# Mutating an antibody against a DUF433 protein

The target is a DUF433 domain-containing protein from an unclassified member of the Acidobacteriota.

Target sequence: MSQATTTVPLSTDEAGVLRVAGTRVSLDSVIYAFLEGATPEEIAQAFPTLDLAAIYSVLGYYLQNRAEVEQYLEQRKVEREELRKEIESRFNPQGLRERLLARKNI

The site combines a strand-and-loop segment near the N-terminus, roughly T7 to R24, with a helical surface running from Y61 to F91. The binder is an antibody Fv with a heavy chain (HC) and a light chain (LC), each numbered sequentially. Residues without a chain label belong to the target.

Starting design: VH: EVQLVQSGAEVKKPGESLRISCKGSGYNLIFYPIEWVRQMPGKGLEWMGDILLVNSATNYSPSFQGHVTISADKSISTAYLQWSSLKASDTAMYYCARRDGKSRSANAYWGQGTLVTVSS VL: DIVMTQTPLSLPVTPGEPASISCKSSQSLFYSDYGKYALTWYLQKPGQSPQLLIYWASKRASGVPDRFSGSGSGTDFTLKISRVEAEDVGVYYCQNNRTLNRTFGQGTKLEIK

Predicted starting complex, target first:
């Protein structure tokens, strides 16, 4: 389901991550849940701050623009891998807690 | 390669309208904001606002909200900065900039600048 | 919104000597999602567009010589140049990237004396 005048409900947060419909839910989370077989309705249950219209809009946009969205997701994957390596290289007990707290919402 | 190419220098009179442009090329253009930065003659950099090309979502600095309009045409990968009525104090260099995927928070790509001169 | 204050505003340096530029923010720039400080440094060489030097307070951008280093935490950040070269002349800016209003410091003009 889509509306001819509906724009995709995405914004960038402070760190440049695409978030959905003014929530803290990332585009990544919605798309990966969909690719793992979740229906839009199941995604709405998993992310209760999102309404179903926003989820359908994002998935509709993804299905029409797969290459561009997947390129973005690949860059995000690279970023996550670099963060993981950075945390592993900081095996210092005094600083480890601070670095691990940074991973909560990626 | 990501590039940002801005429109040419402008000489205008107070009260005239103006729209300058920033055309992007390269990867992921519509998913990374295009940002506008002002530099008045002999002064520092001032962040003005940004636009996400995929849906034209904008953020403005409080200092510039209501004074300029940021817009985009996604089909030609172009962001715009627009004044409805220029003032002499709008005389400045205007840069566009874009974040990259590695830094995410920092502008790795900068346009060449557009000099706007507003004088009677 | 976050005010960024740089010191000094003018920095004459003899070639080969170190240089240090301070940037202080009115609020913490800690971004808990990343465990890092959202502080960026740029160099604007005379007549050029700004160029990225340091992001996340301490990470060098691609192609930036290792004589440039960034450090700091909380509200206090420092850019260091271990041995200043003639090509380092220009204005250095810090930028807050912690908030949607991405404010700059006033700039520090580095000159060869």
């Amino acid at each position: 389901m889509s509306q001819a005048t509906t724009t995709v409900p995405l914004s960038t947060d402070e760190a440049g991550v695409l978030r959905v419909a003014g929530t803290r839910v990332s585009l990544d989370s919605v798309i990966y849940a969909f690719l793992e077989g979740a229906t839009p309705e199941e995604i709405a249950q998993a992310f209760p701050t999102l309404d179903l219209a926003a989820i359908y809009s994002v998935l509709g946009y993804y299905l029409q623009n797969r290459a561009e969205v997947e390129q973005y997701l690949e860059q995000r994957k690279v970023e996550r891998e670099e963060l993981r390596k950075e945390i592993e290289s900081r095996f210092n007990p005094q600083g480890l807690r601070e670095r691990l707290l940074a991973r909560k919402n990626i | 390669e990501v590039q940002l190419v801005q429109s040419g220098a402008e000489v205008k009179k107070p009260g005239e309208s103006l729209r300058i442009s920033c055309k992007g090329s390269g990867y992921n253009l519509i998913f990374y904001p295009i940002e506008w930065v002002r530099q008045m003659p002999g002064k520092g950099l001032e962040w003005m606002g940004d636009i996400l090309l995929v849906n034209s979502a904008t953020n403005y600095s409080p200092s510039f909200q209501g004074h300029v309009t940021i817009s985009a045409d996604k089909s030609i990968s172009t962001a715009y900065l627009q004044w409805s009525s220029l003032k002499a104090s709008d005389t400045a260099m205007y840069y566009c900039a874009r974040r990259d995927g590695k830094s995410r928070s920092a502008n790795a790509y900068w346009g060449q600048g557009t000099l706007v001169t507003v004088s009677s | 919104d976050i005010v960024m204050t740089q010191t000094p505003l003018s920095l004459p340096v003899t070639p080969g000597e170190p240089a240090s530029i301070s940037c202080k923010s009115s609020q913490s720039l800690f971004y808990s999602d990343y465990g890092k400080y959202a502080l960026t440094w740029y160099l604007q060489k005379p007549g050029q567009s700004p160029q990225l030097l340091i992001y996340w307070a301490s990470k060098r951008a691609s192609g930036v010589p290792d004589r440039f280093s960034g450090s700091g935490s909380g509200t206090d950040f420092t850019l260091k140049i271990s041995r200043v070269e003639a090509e380092d002349v220009g204005v250095y800016y810090c930028q807050n990237n912690r908030t949607l209003n991405r404010t700059f410091g006033q700039g520090t003009k580095l000159e060869i004396k």

All structures and binding effects here are computed, and none has been tested experimentally. Each round mutates the reference, the best design so far, and is compared with it.

## Round 1: HC V54->L / HC S105->T

Predicted binding is stronger, and this becomes the reference. In CDR-H2, leucine keeps valine's packing against V8 and Y61 and also reaches L10, plausibly filling this hydrophobic patch better. In CDR-H3, threonine packs against A15, which serine only grazed. Either mutation could be responsible.

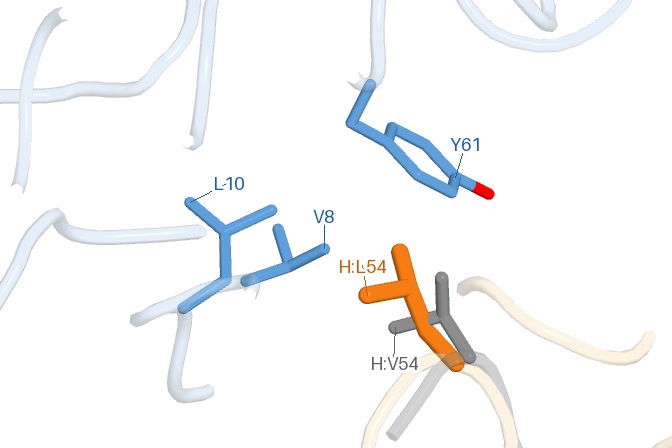
HC V54->L beside V8, L10 and Y61, with the old side chain gray, the new one orange and target residues blue. In every panel, a dashed line is a polar contact in that particular model; the discussion ignores those that don't recur across predictions.

## Round 2: HC K102->Q / HC R104->K / LC R98->S

The predicted effect is strongly negative, so the reference stays. HC R104 had hydrogen-bonded to the A15 and G16 backbone and formed a salt bridge with E79. LC R98 paired with E14, while HC K102 was peripheral. The mutant cannot be placed reliably on the target, leaving its contacts unknown.

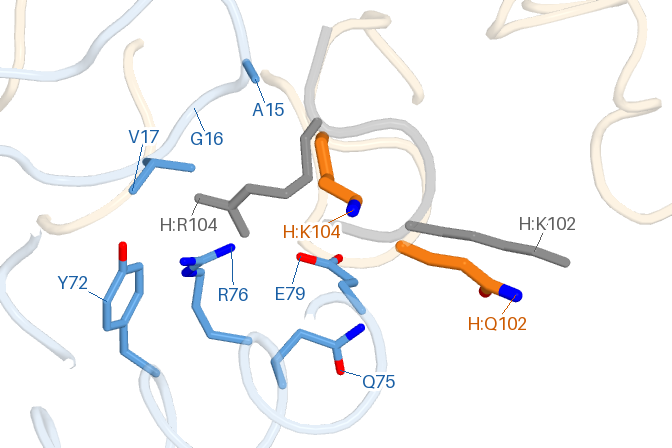
HC R104->K and HC K102->Q, with A15, G16, Y72, Q75, R76 and E79.

## Round 3: HC L54->V / HC S103->A / HC T105->S

Predicted affinity is essentially unchanged, and the reference is kept. Valine gives up L10, serine still packs against A15, and HC 103 has no lasting contact either way. Since this undoes round 1, either that gain is fragile or the alanine compensates.

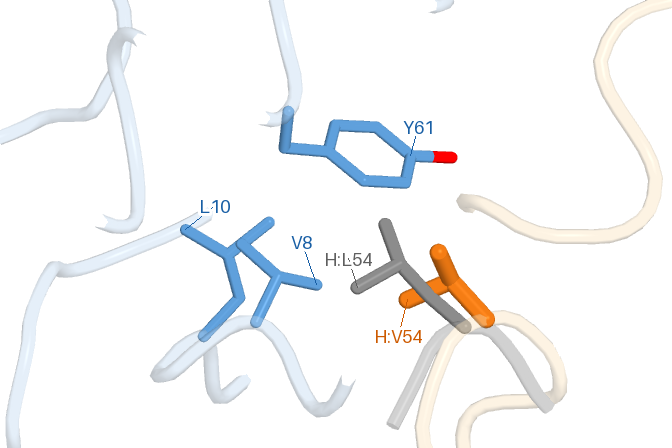
HC L54->V beside V8, L10 and Y61.

## Round 4: HC R104->K / LC L100->V

This pair is predicted to bind much worse and is discarded, with no dependable pose to inspect. Lysine keeps the charge but may not reproduce arginine's hydrogen bonds to the target loop. Valine also shortens a CDR-L3 side chain that lay against D13 and E14.

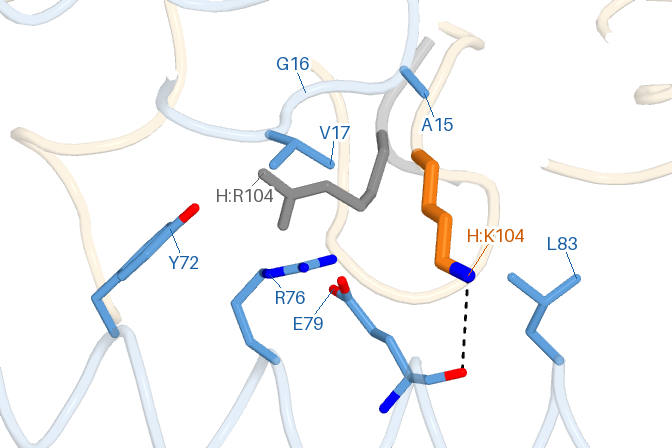
HC R104->K near A15, G16, R76 and E79.

## Round 5: HC N28->S / HC P33->Y / LC G35->Q

The modelled interaction gets much weaker, and the reference stands. Previously, HC N28 hydrogen-bonded to Q75, HC P33 rested against T12, and the LC G35 backbone bonded to R90. Tyrosine may fit poorly in proline's place, but the uncertain pose prevents checking.

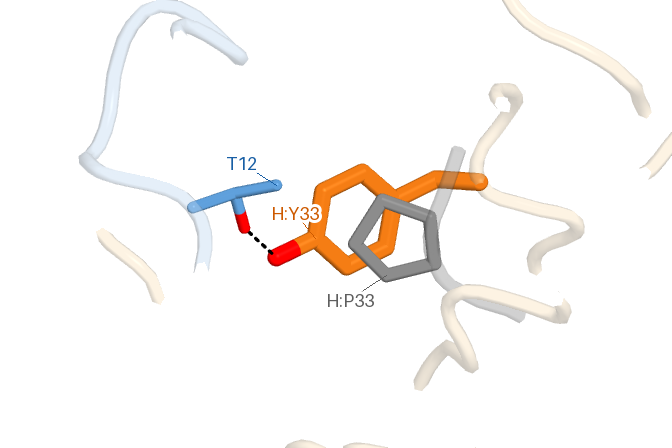
HC P33->Y beside T12.

## Round 6: LC G35->E / LC K36->R

Predicted affinity increases greatly, and both CDR-L1 mutations are carried forward. Glutamate keeps the backbone hydrogen bond to R90, adds a salt bridge with it and packs against I87. Arginine preserves lysine's salt bridge to E86, which LC K59 now also engages. Matching both charges on this helix probably helps.

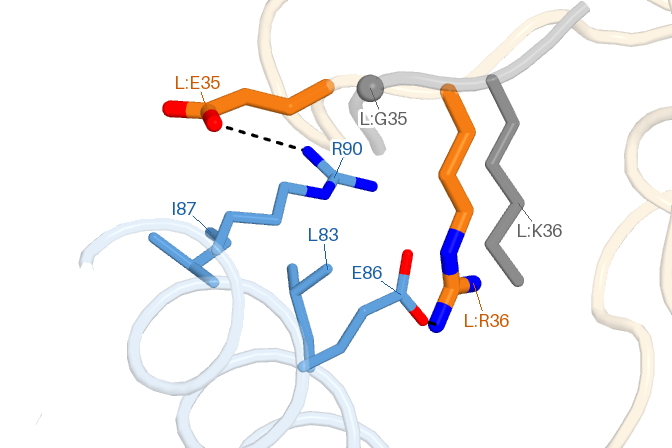
LC G35->E and LC K36->R facing L83, E86, I87 and R90.

## Round 7: HC F31->L / HC P33->G / LC Y34->D

Predicted binding is far weaker, so none is kept. Leucine touches the same residues as phenylalanine: L18, Y61, E68, V69 and Y72. Glycine, however, loses T12. Aspartate gives up tyrosine's packing on A15 and L83 and puts a negative charge near E79, where repulsion is likely.

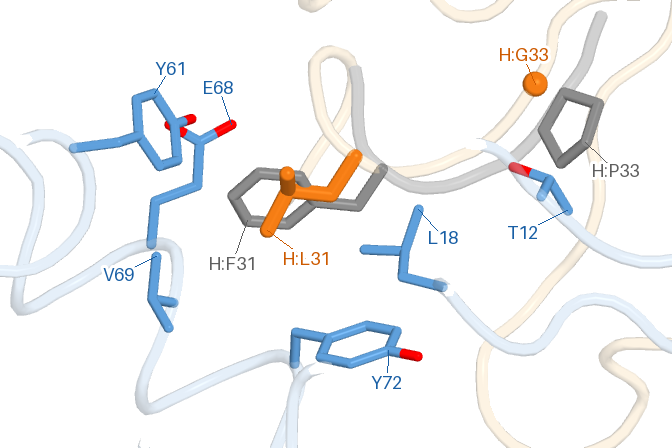
HC F31->L and HC P33->G, with T12, L18, Y61, E68, V69 and Y72.

## Round 8: HC T105->K / LC Y31->H

The design is predicted to bind much worse and is set aside. Lysine loses threonine's contact with A15. Histidine still lies against E14 but lacks tyrosine's hydrogen bond to it and its packing on A15. Both mutations thus loosen the hold on one loop, a plausible cause.

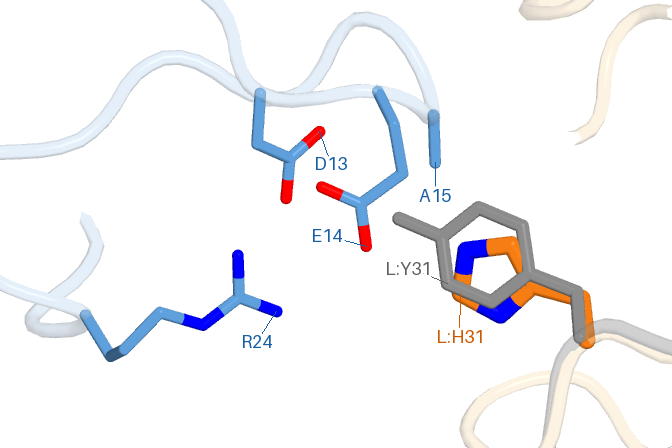
LC Y31->H near D13, E14, A15 and R24.

## Round 9: HC A57->V / LC N97->G

The predicted effect is positive, giving a new reference. HC 57 only brushes L10, and now S11, while LC 97 stays marginal to E14. Elsewhere, LC Y31 gains a hydrogen bond to the A15 backbone. The mutated residues' own contacts do not explain the gain.

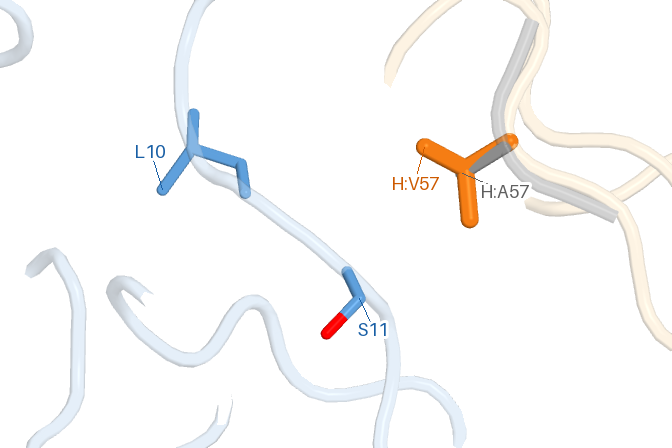
HC A57->V beside L10 and S11.

## Round 10: HC G101->P / HC R104->N / LC D33->S

Predicted affinity decreases, and the reference holds. Proline adds packing on Q75. Asparagine keeps the A15 backbone bond but loses G16, V17 and the E79 salt bridge, while serine loses the bridge to R24. The drop is smaller than in the HC R104->K designs, so charge alone is unlikely to explain arginine's role.

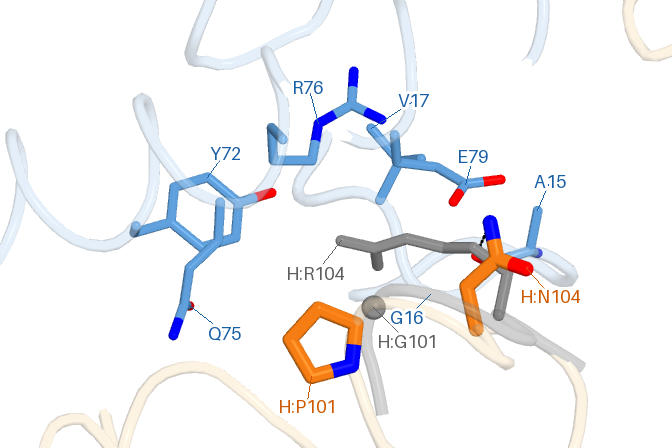
HC R104->N and HC G101->P, with A15, G16, V17, Q75 and E79.

## Round 11: HC Y32->N / LC T99->Y

The modelled interaction weakens sharply, and the pair is dropped. HC Y32 had only skimmed Q75 and E79, and LC T99 had skimmed E14. No convincing pose emerges, and such light contacts leave the loss unexplained.

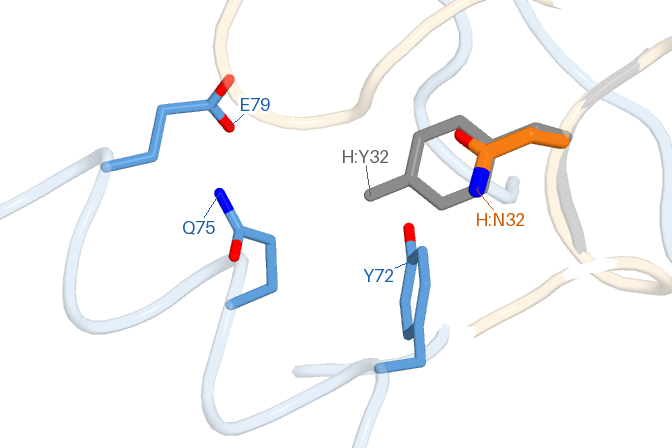
HC Y32->N near Y72, Q75 and E79.

## Round 12: HC L52->T / HC K102->H / LC R102->Y

Predicted binding is much weaker, leaving the reference in place. HC L52 had packed against T12 and L18, which a shorter, more polar threonine may cover poorly. The other two residues sat at the fringe. Without a trustworthy pose, this remains conjecture.

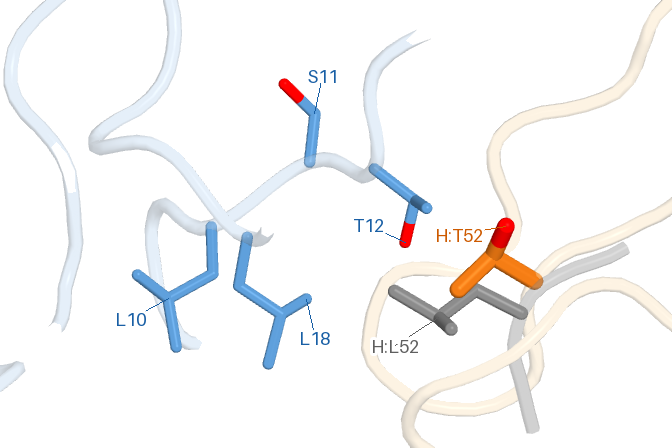
HC L52->T beside L10, S11, T12 and L18.

## Round 13: HC N28->I / HC R99->H / LC Y34->V

Predicted affinity falls steeply, and the mutations are not retained. Isoleucine packs on Q71 where asparagine met Y72. Histidine loses arginine's hydrogen bond to the E14 backbone, and valine contacts L83 instead of A15. LC E35 also loses its I87 packing and R90 backbone bond, suggesting a wider disturbance of CDR-L1.

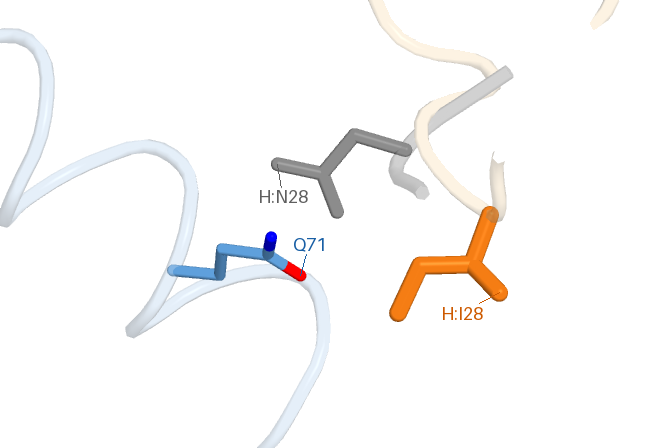
HC N28->I beside Q71, with the old binder laid onto the new pose.

## Round 14: HC Y27->N / HC N28->L / HC R99->I

This combination is predicted to bind better and becomes the reference. In CDR-H1, HC N27 hydrogen-bonds to Q71, replacing tyrosine's contacts with Q71 and Q75. HC L28 packs on both Q71 and Y72, possibly covering the helix better. HC I99 gives up the E14 backbone bond, so that bond appears dispensable and may not explain round 13.

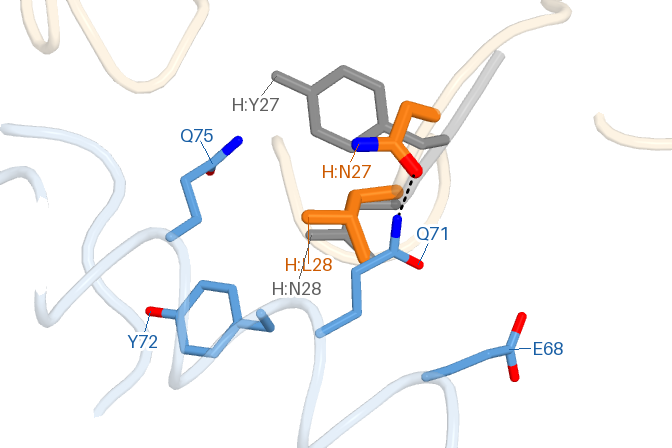
HC N28->L and HC Y27->N facing E68, Q71, Y72 and Q75.

## Round 15: HC L54->V / LC R36->Y / LC T99->I

The predicted effect is markedly negative, so the reference is unchanged. Valine again loses L10, and tyrosine loses the E86 salt bridge. Isoleucine gains packing along T12, D13, E14 and G16, but added contact need not be favorable. Because round 3 tolerated valine, the LC mutations are likelier causes.

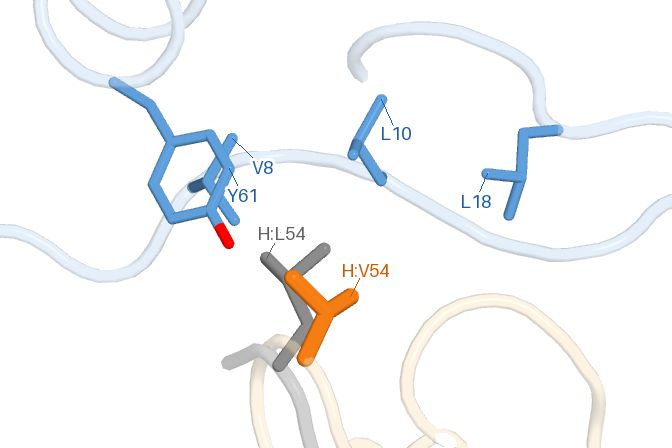
HC L54->V near V8, L10, L18 and Y61.

## Round 16: HC Y32->F / HC P33->S / HC I99->L

The modelled interaction gets far weaker, and this set is rejected. Phenylalanine lacks the hydroxyl with which HC Y32 now bonds to Q75. Serine exchanges packing on T12 for a hydrogen bond, while HC 99 stays peripheral. Every design replacing HC P33 has fared poorly, perhaps because proline shapes CDR-H1, though other mutations were always present.

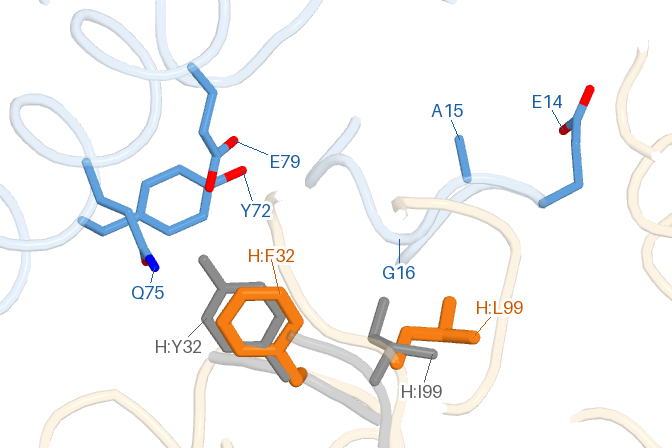
HC Y32->F and HC I99->L, with E14, A15, G16, Y72, Q75 and E79.

## Round 17: HC N27->Y / LC R36->K

Predicted binding is weaker, and the reference remains. The restored tyrosine only grazes Q71 and Q75, losing asparagine's hydrogen bond. Lysine keeps the E86 salt bridge, so the contacts point more toward HC 27, although neither reversal is isolated.

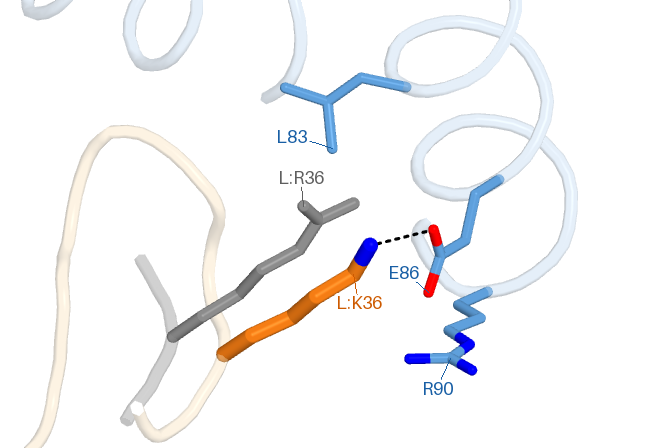
LC R36->K beside L83, E86 and R90.

## The resulting design

The best design comes from round 14 and is predicted to bind far better than the start, with a confidently modelled interface. It carries HC Y27->N / HC N28->L / HC V54->L / HC A57->V / HC R99->I / HC S105->T and LC G35->E / LC K36->R / LC N97->G.

Final sequence: VH: EVQLVQSGAEVKKPGESLRISCKGSGNLLIFYPIEWVRQMPGKGLEWMGDILLLNSVTNYSPSFQGHVTISADKSISTAYLQWSSLKASDTAMYYCARIDGKSRTANAYWGQGTLVTVSS VL: DIVMTQTPLSLPVTPGEPASISCKSSQSLFYSDYERYALTWYLQKPGQSPQLLIYWASKRASGVPDRFSGSGSGTDFTLKISRVEAEDVGVYYCQNGRTLNRTFGQGTKLEIK

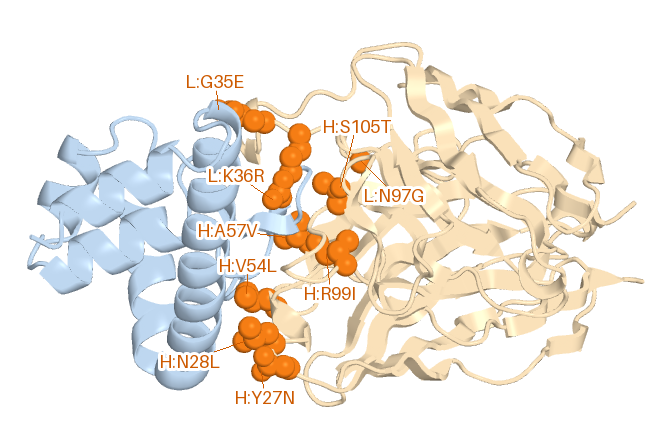
The final complex, with the target pale blue, the binder pale orange and side chains that differ from the start as orange spheres.

## What this target wants

The predictions favor hydrophobic side chains over the strands and neighboring helices: HC F31 against L18, V69 and Y72, HC L52 and HC P33 against T12, and HC L28 against Q71 and Y72. HC L54 covers V8, L10 and Y61, though valine can be tolerated. Hydrogen-bonding partners complete this surface, with HC N27 at Q71, HC Y32 at Q75 and HC N55 on the V8 and L10 backbone.

Around the E14 to G16 loop, they favor arginine at HC 104, which also reaches E79, tyrosines at LC 31 and LC 34, and a small residue at HC 105. Charges should complement the target: basic LC 98 at E14, acidic LC 33 at R24, acidic LC 35 near R90 and basic LC 36 at E86. The LC 35 and LC 36 pair gave the largest predicted gain.

The models discourage replacing HC P33 or HC R104, shrinking those LC tyrosines, removing salt bridges and putting an acid near E79. Every round combined mutations, so these preferences are inferences about individual positions.